User: Which surface of this MaoC family dehydratase from Gordonia does the minibinder cover?

Target: MSEQTDVVWTAEEIIDTERVRRYGVVAGDSNAIHTDPEAARAAGLPAPVAHGMLTAGIVLGHATRWATENGFVLAGYDTRFVAPVYVTPGDPARLQLSAKRSRPDRLDISVAVVTEEGTKAVLRPMRVQIAPLDAQ

Starting binder: MWVVTIEERDDGTLRIIVRNLDTGTELRLRLDPKQSLREIVKRDDGLIIRLDDQQVVVVFDEDGDTPTLVLVPDPDDDLDR

A model of the two together, with the target as the first chain:
Amino acid sequence: MSEQTDVVWTAEEIIDTERVRRYGVVAGDSNAIHTDPEAARAAGLPAPVAHGMLTAGIVLGHATRWATENGFVLAGYDTRFVAPVYVTPGDPARLQLSAKRSRPDRLDISVAVVTEEGTKAVLRPMRVQIAPLDAQ
Amino acid sequence: MWVVTIEERDDGTLRIIVRNLDTGTELRLRLDPKQSLREIVKRDDGLIIRLDDQQVVVVFDEDGDTPTLVLVPDPDDDLDR
């Protein structure tokens, strides 16, 4: 029984150019390098790049949903970005998220982009502290 | 339809509740107890909740049942461009 992985949820997410644009408008960060191939190229990038905080926010959304459903709240998180997520019109990024309950009060959440060669990590696995919800 | 509620708890902390009235999906977030609510800025596809020195960005995506939730700033966030 204890030999199984402690995966508590998985998710797949698509980041297309419209999703990047929408995040930029809501967050107030609409730098053209995120949506315009010519602007990205002029800045020395091979393609438009999704905001790192969009990727982290997608993970935190899923973590928060799971926490709420299971009687927890998030008490903090820690991660670092390890690879860019490139998104061009017509070529969305496909993400795979996997969360393990590594300790009673912690999730470790891996995030990888799907490529032709397999998957490539985008973040150092996000370490999320969880705490019980107070009484409602 | 997504609804966002902000509650101040007895211990002075803020709780953000994001709820889909159609599906019943709910996300609850407890914020740093030293933060006070300054402003809520509504956008077409989301909102920003501004606190003293942090903000929460909520984005609703048309195909997703899980909103994007960004806590900004992360003091040790070492984001590259």

Expert: Mostly the target's helices, from Arg19 to Ala27 and from Met53 to Thr68, plus the strand around Val73. Every structure and binding effect here comes from computation, not measurement. Each mutant of the binder is compared with the template, the best design so far.

User: What does L27W+D77K do?

Expert: It is computed to be strongly unfavorable, with no reliable binding pose. The binder's Leu27 lies against the target's Gly61, Thr64 and Arg65, while its Asp77 has no steady contact. Tryptophan may be too bulky for that helix face, though it is not tested alone.

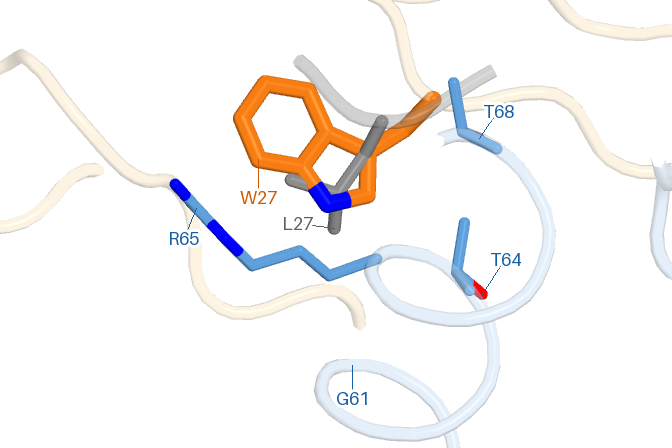
L27W near the target's Gly61, Thr64, Arg65 and Thr68, with the old side chain gray, the new one orange and target residues blue. Only one of the repeated predictions is pictured each time, with dashes for its possible hydrogen bonds; only those that persist from model to model count as bonds in the text.

User: And V58R+L79E?

Expert: This is a far poorer predicted binder, with no dependable placement. The binder's Val58 only grazes the target's Val26, and its Leu79 has no lasting contact, so the interface explains little. The new charges might disturb the binder's own fold.

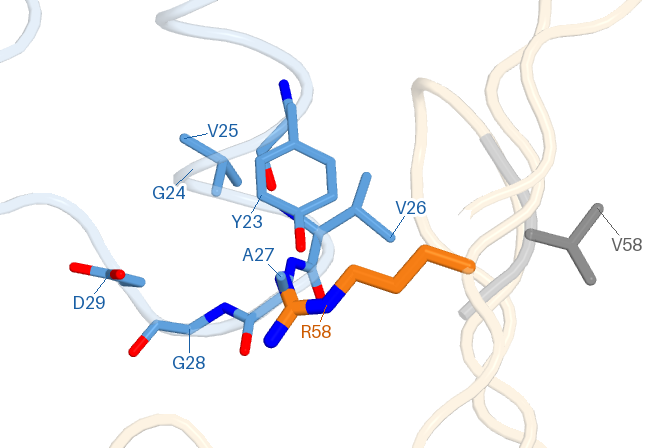
V58R laid onto the earlier design's pose, beside target residues Tyr23 to Asp29.

User: How about L69H+L79R?

Expert: The pair comes out far behind in the prediction, and its pose is uncertain. The binder's Leu69 shares a backbone hydrogen bond with the target's Gly57 and rests against Gly61 and Thr64. A polar ring may fit poorly there, although L79R could contribute.

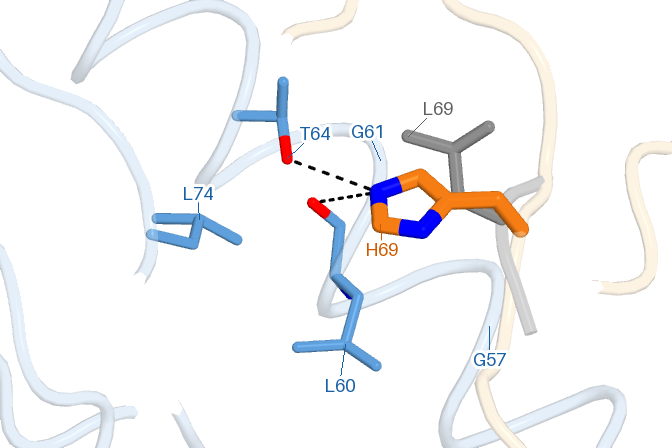
L69H with the target's Gly57, Leu60, Gly61, Thr64 and Leu74.

User: What about I48M+L71E+D76N?

Expert: These are predicted to be very harmful, leaving no credible complex. The binder's Ile48 covers the target's Val26 and Ala27, its Leu71 brushes Met53 and Tyr77, and its Asp76 has no steady partner. Placing glutamate beside those hydrophobic residues is one plausible cost.

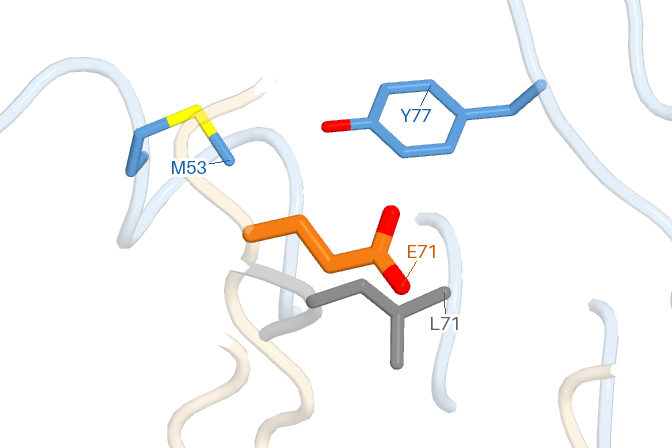
L71E beside the target's Met53 and Tyr77.

User: How does I48V+G64Y+T66I fare?

Expert: It comes out ahead in the prediction and becomes the template. Where glycine had no steady contact, the binder's Tyr64 hydrogen-bonds to the target's Ile14 backbone and leans on Arg19. Its Ile66 gives up threonine's hydrogen bond to the target's Arg65 but still covers Gly61, His62 and Arg65. Its Val48 keeps only Val26. Elsewhere, the binder's Arg28 gains a backbone bond with the target's Leu74. The new tyrosine contacts may help, but no mutation is isolated.

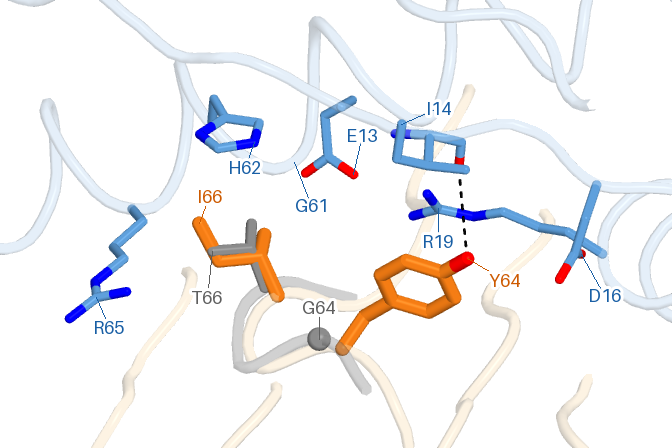
T66I and G64Y with the target's Ile14, Arg19, Gly61, His62 and Arg65.

User: What happens with L27F+V70R?

Expert: The mutant is a much poorer predicted binder and finds no convincing pose. In this template, the binder's Val70 nestles among the target's Ala56, Gly57, Leu60 and Tyr77, an unlikely home for a long, charged arginine. Phenylalanine may also crowd the helix beneath the binder's Leu27.

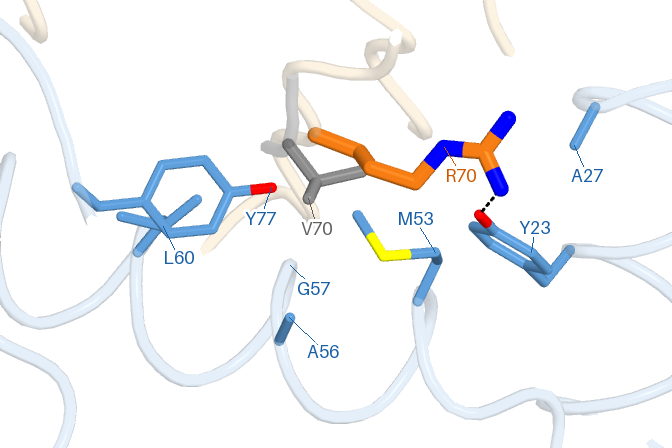
V70R among the target's Tyr23, Met53, Ala56, Gly57, Leu60 and Tyr77.

User: And E26F+V48L+V72Y?

Expert: This set is computed to be highly unfavorable. The binder's Phe26 and Tyr72 merely retain the old contacts with the target's Thr68 and Met53, while its Leu48 loosens on Val26. The binder's Arg15 also loses the target's Val73 and Leu133. These shifts do not clearly explain so large a drop.

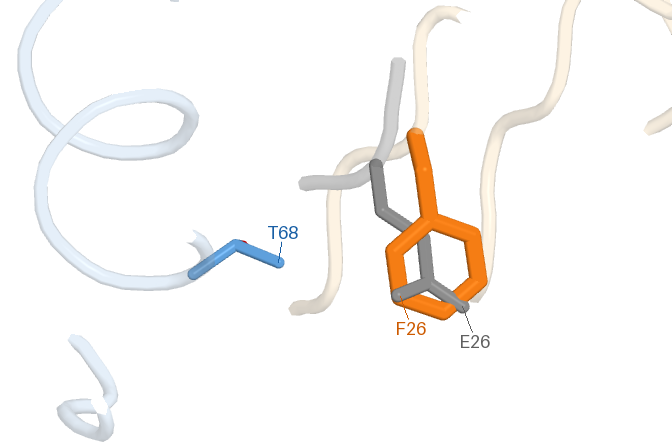
E26F beside the target's Thr68.

User: What does V70A+R81Q do?

Expert: It is predicted to be helpful, and both mutations enter the template. The binder's Ala70 trades valine's contacts for the target's Tyr23 and Met53, while its neighbor Leu71 settles onto the target's Leu60 and Tyr77. A smaller side chain may let this strand seat better. Binder position 81 has no steady contact before or after, though its effect is not tested separately.

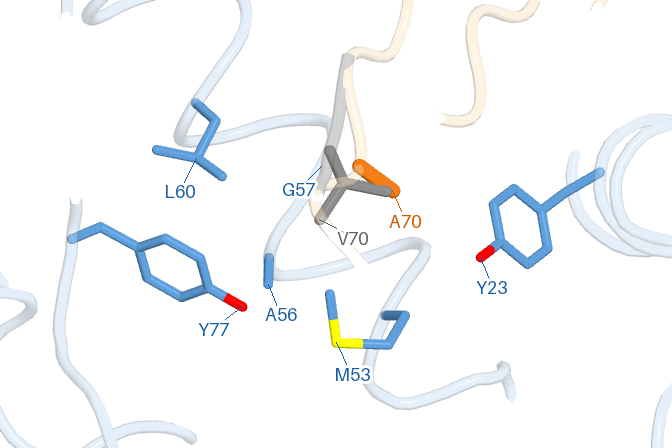
V70A with the target's Tyr23, Met53, Gly57, Leu60 and Tyr77.

User: How about R15S+L71A?

Expert: The prediction puts it far behind. The binder's Ala71 keeps a backbone hydrogen bond to the target's Tyr77 but loses leucine's packing against Leu60 and Tyr77. Its Ser15 loses arginine's contact with Gln136. The backbone bonds from the binder's Arg28 and Arg30 to the target's Leu74 also vanish, suggesting that the loosening spreads.

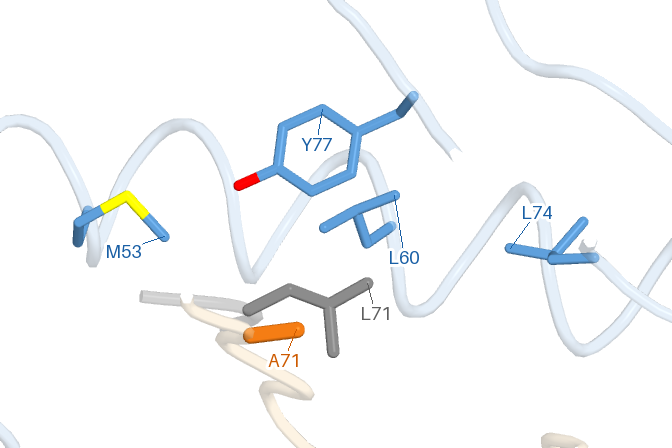
L71A near the target's Met53, Leu60, Leu74 and Tyr77.

User: What about V57R+L71M?

Expert: These are predicted to be harmless but no real gain, so the template stays. The binder's Met71 preserves leucine's contacts and reaches the target's Leu74, suggesting that a flexible hydrophobic chain can substitute. Its Arg57 still covers the target's Tyr23 and Ala27 and adds a hydrogen bond to Tyr23, while a few contacts elsewhere disappear.

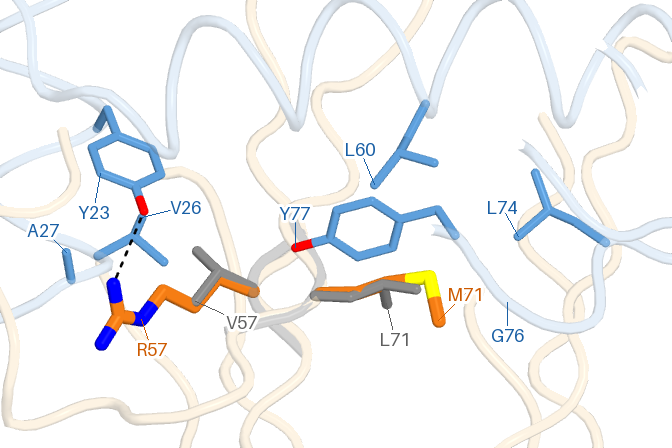
L71M and V57R with the target's Tyr23, Ala27, Leu60, Leu74 and Tyr77.

User: And D11L+V59M+L69Q?

Expert: The combination is computed to be very unfavorable, with no trustworthy pose. The binder's Val59 fits against the target's Arg22, Tyr23 and Val26, where methionine may be too long. Glutamine, like histidine earlier, makes binder position 69 polar beside the target's Thr64. The binder's Asp11 has no steady contact to lose.

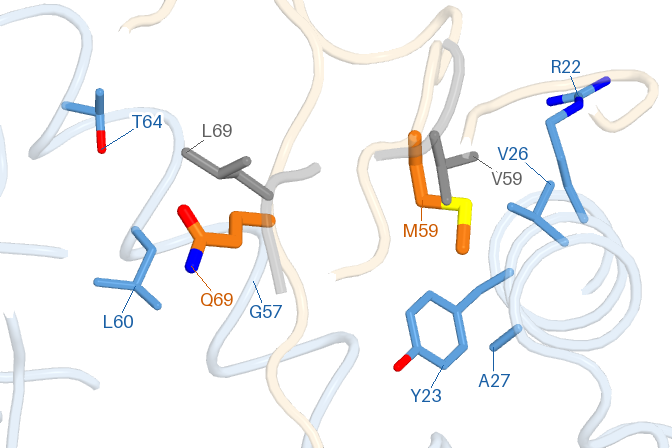
L69Q and V59M laid onto the earlier design's pose, near the target's Arg22, Tyr23, Val26, Gly57 and Thr64.

User: How does R28Y+Q55F+D80Q fare?

Expert: It comes out level in the prediction and is not kept. The binder's Tyr28 retains arginine's backbone bonds to the target's Thr68 and Leu74 and adds contact with Leu133, so charge seems dispensable here. The binder's Phe55 and Gln80 make no steady contact.

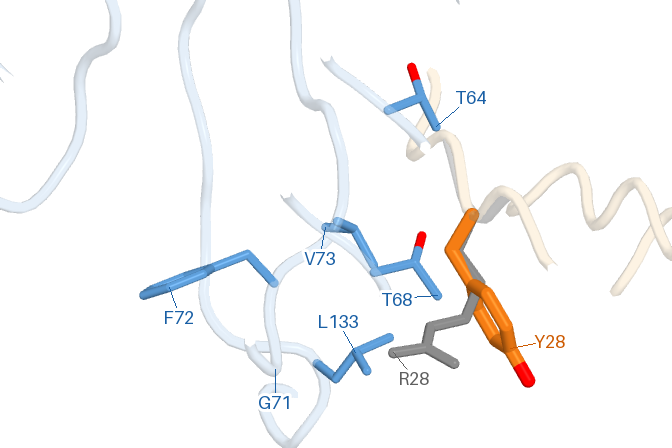
R28Y near the target's Thr64, Thr68, Val73 and Leu133.

User: What happens with R9K+R43K+V72A?

Expert: The computed effect is neutral, leaving the template unchanged. The binder's Lys43 hydrogen-bonds to the target backbone at Val25 as well as Val26, where arginine reached only Val26. Its Ala72 still meets Met53, and its Lys9 loses a faint touch on Gln136. The binder's Leu71 slips off the target's Leu60, perhaps offsetting any gain.

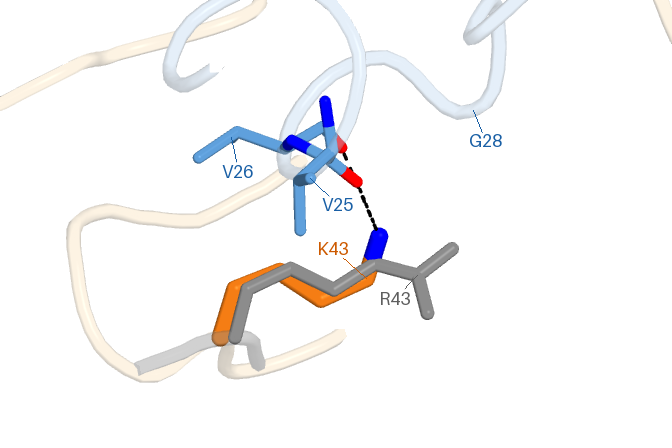
R43K beside the target's Val25, Val26 and Gly28.

User: And R28V+R43K+T68V?

Expert: This is a better predicted binder and becomes the template. The binder's Val68 keeps threonine's contacts with the target's Tyr23 and Gly57 and adds Leu54; swapping a hydroxyl for a methyl plausibly suits that nonpolar patch. Its Val28, a good strand former, keeps the backbone bonds and trades packing against the target's Thr68 for Leu133. Its Lys43 again reaches Val25, but also appeared in a neutral mutant, so the credit cannot be assigned.

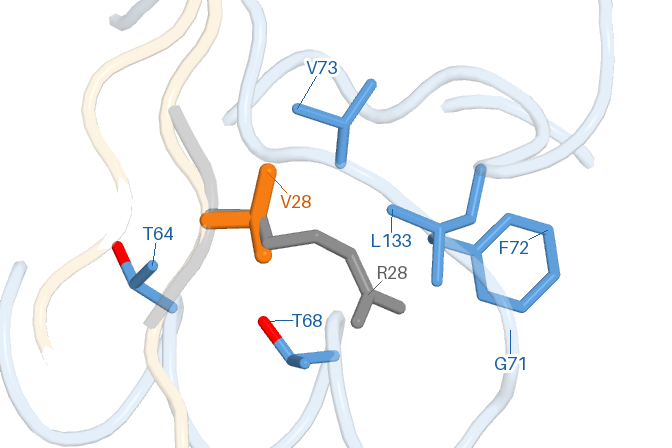
R28V near the target's Thr64, Thr68, Val73 and Leu133.

User: What does L29F+V57N+V68L do?

Expert: It is predicted to be harmless, without advantage, and the template stands. The binder's Leu68 extends valine's contacts to the target's Ile58, and its Phe29 stays on Leu74. Its Asn57 exchanges packing against Tyr23 for a hydrogen bond. These sites appear to allow some variation.

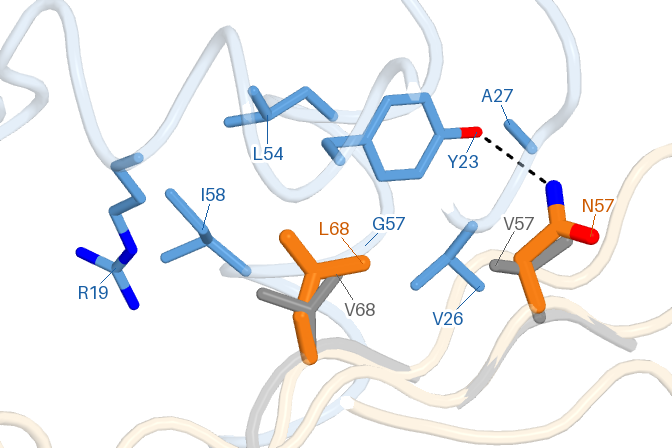
V68L and V57N with the target's Tyr23, Ala27, Leu54, Gly57 and Ile58.

User: How about L27W+R30Q+P67S?

Expert: It falls far behind in the prediction. The binder's Trp27 touches the target's Thr64 and Arg65 but loses Gly61, its Gln30 shifts from Ala75 to Val73, and its Ser67, like proline, makes only glancing contact. The binder's Val28 loses its backbone bond with the target's Leu74. The bulky ring may displace this strand, consistent with the earlier aromatic mutants here.

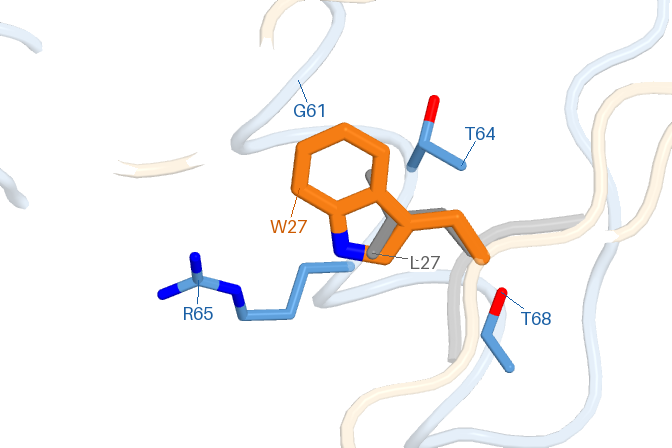
L27W against the target's Gly61, Thr64, Arg65 and Thr68.

User: What about P67A+V68P+P73R?

Expert: These are computed to be severely unfavorable, and no clear pose emerges. Both original binder prolines only skim the target, whereas the binder's Val68 sits on the target's Tyr23, Leu54 and Gly57. Proline there lacks a backbone NH and could distort the strand; removing the other prolines may also alter its shape.

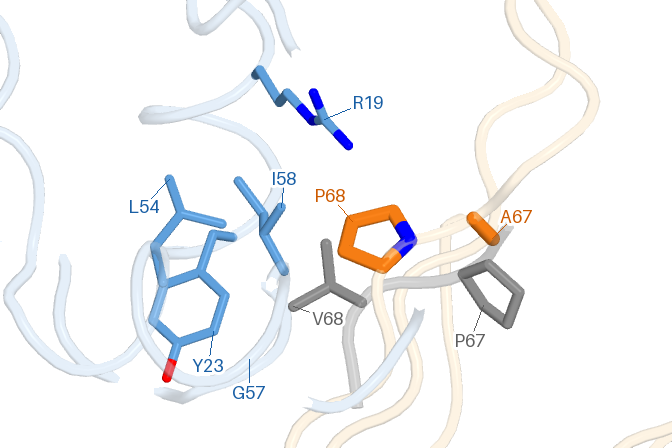
V68P and P67A near the target's Arg19, Tyr23, Leu54, Gly57 and Ile58.

User: And V68K+L71F?

Expert: This is a far poorer predicted binder, without a reliable pose. Lysine brings charge to the nonpolar patch under the binder's Val68, near the target's like-charged Arg19. Phenylalanine may be too rigid for the spot by the target's Leu60 and Tyr77 that accepts leucine or methionine.

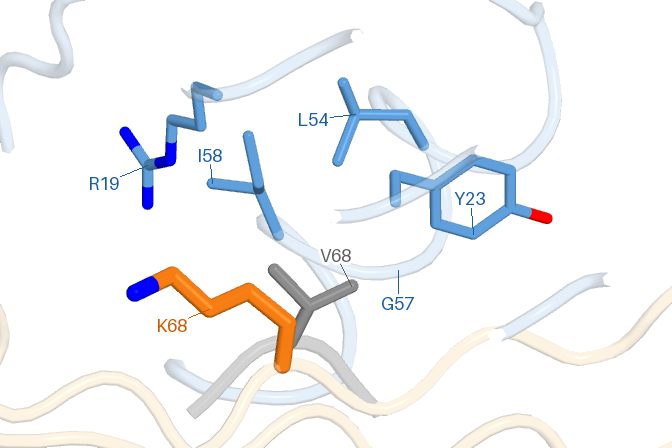
V68K near the target's Arg19, Tyr23, Leu54, Gly57 and Ile58.

User: Which design is best overall?

Expert: The template carrying R28V+R43K+I48V+G64Y+T66I+T68V+V70A+R81Q. It comes out far ahead of the start in the prediction, with a confidently modelled interface.

Final binder: MWVVTIEERDDGTLRIIVRNLDTGTELVLRLDPKQSLREIVKKDDGLVIRLDDQQVVVVFDEDYDIPVLALVPDPDDDLDQ

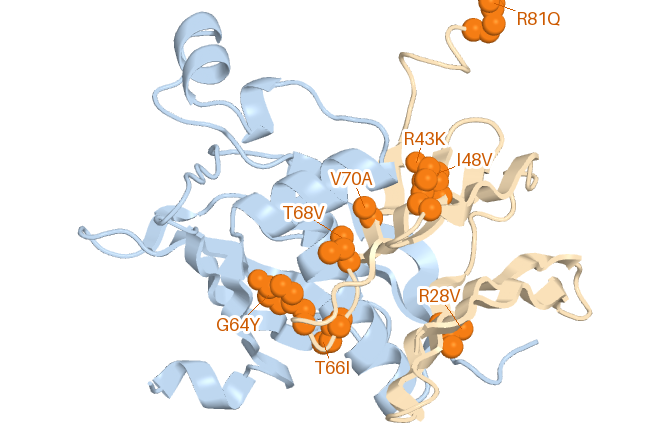
The final complex, with the target pale blue, the binder pale orange and side chains that differ from the start as orange spheres.

User: What does this target want from a binder?

Expert: The predictions favor a well-fitted, nonpolar strand across the target's helices: valine or leucine at binder position 68, leucine at 69, alanine at 70, and leucine or methionine at 71. They also favor leucine at binder position 27, with the backbone of residues 28 and 30 bonded to the target's Leu74.

Around that core, the best model has the binder's Tyr64 reaching the target's Ile14, its Ile66 against His62, its Val59 and Lys43 at Val26, and its Asp45 and Asp61 pairing with Arg22.

The predictions argue against aromatic rings at binder position 27, charges at 68, 70 or 71, proline at 68, polar residues at 69, and alanine or phenylalanine at 71. Since every mutant combines mutations, these preferences remain inferences.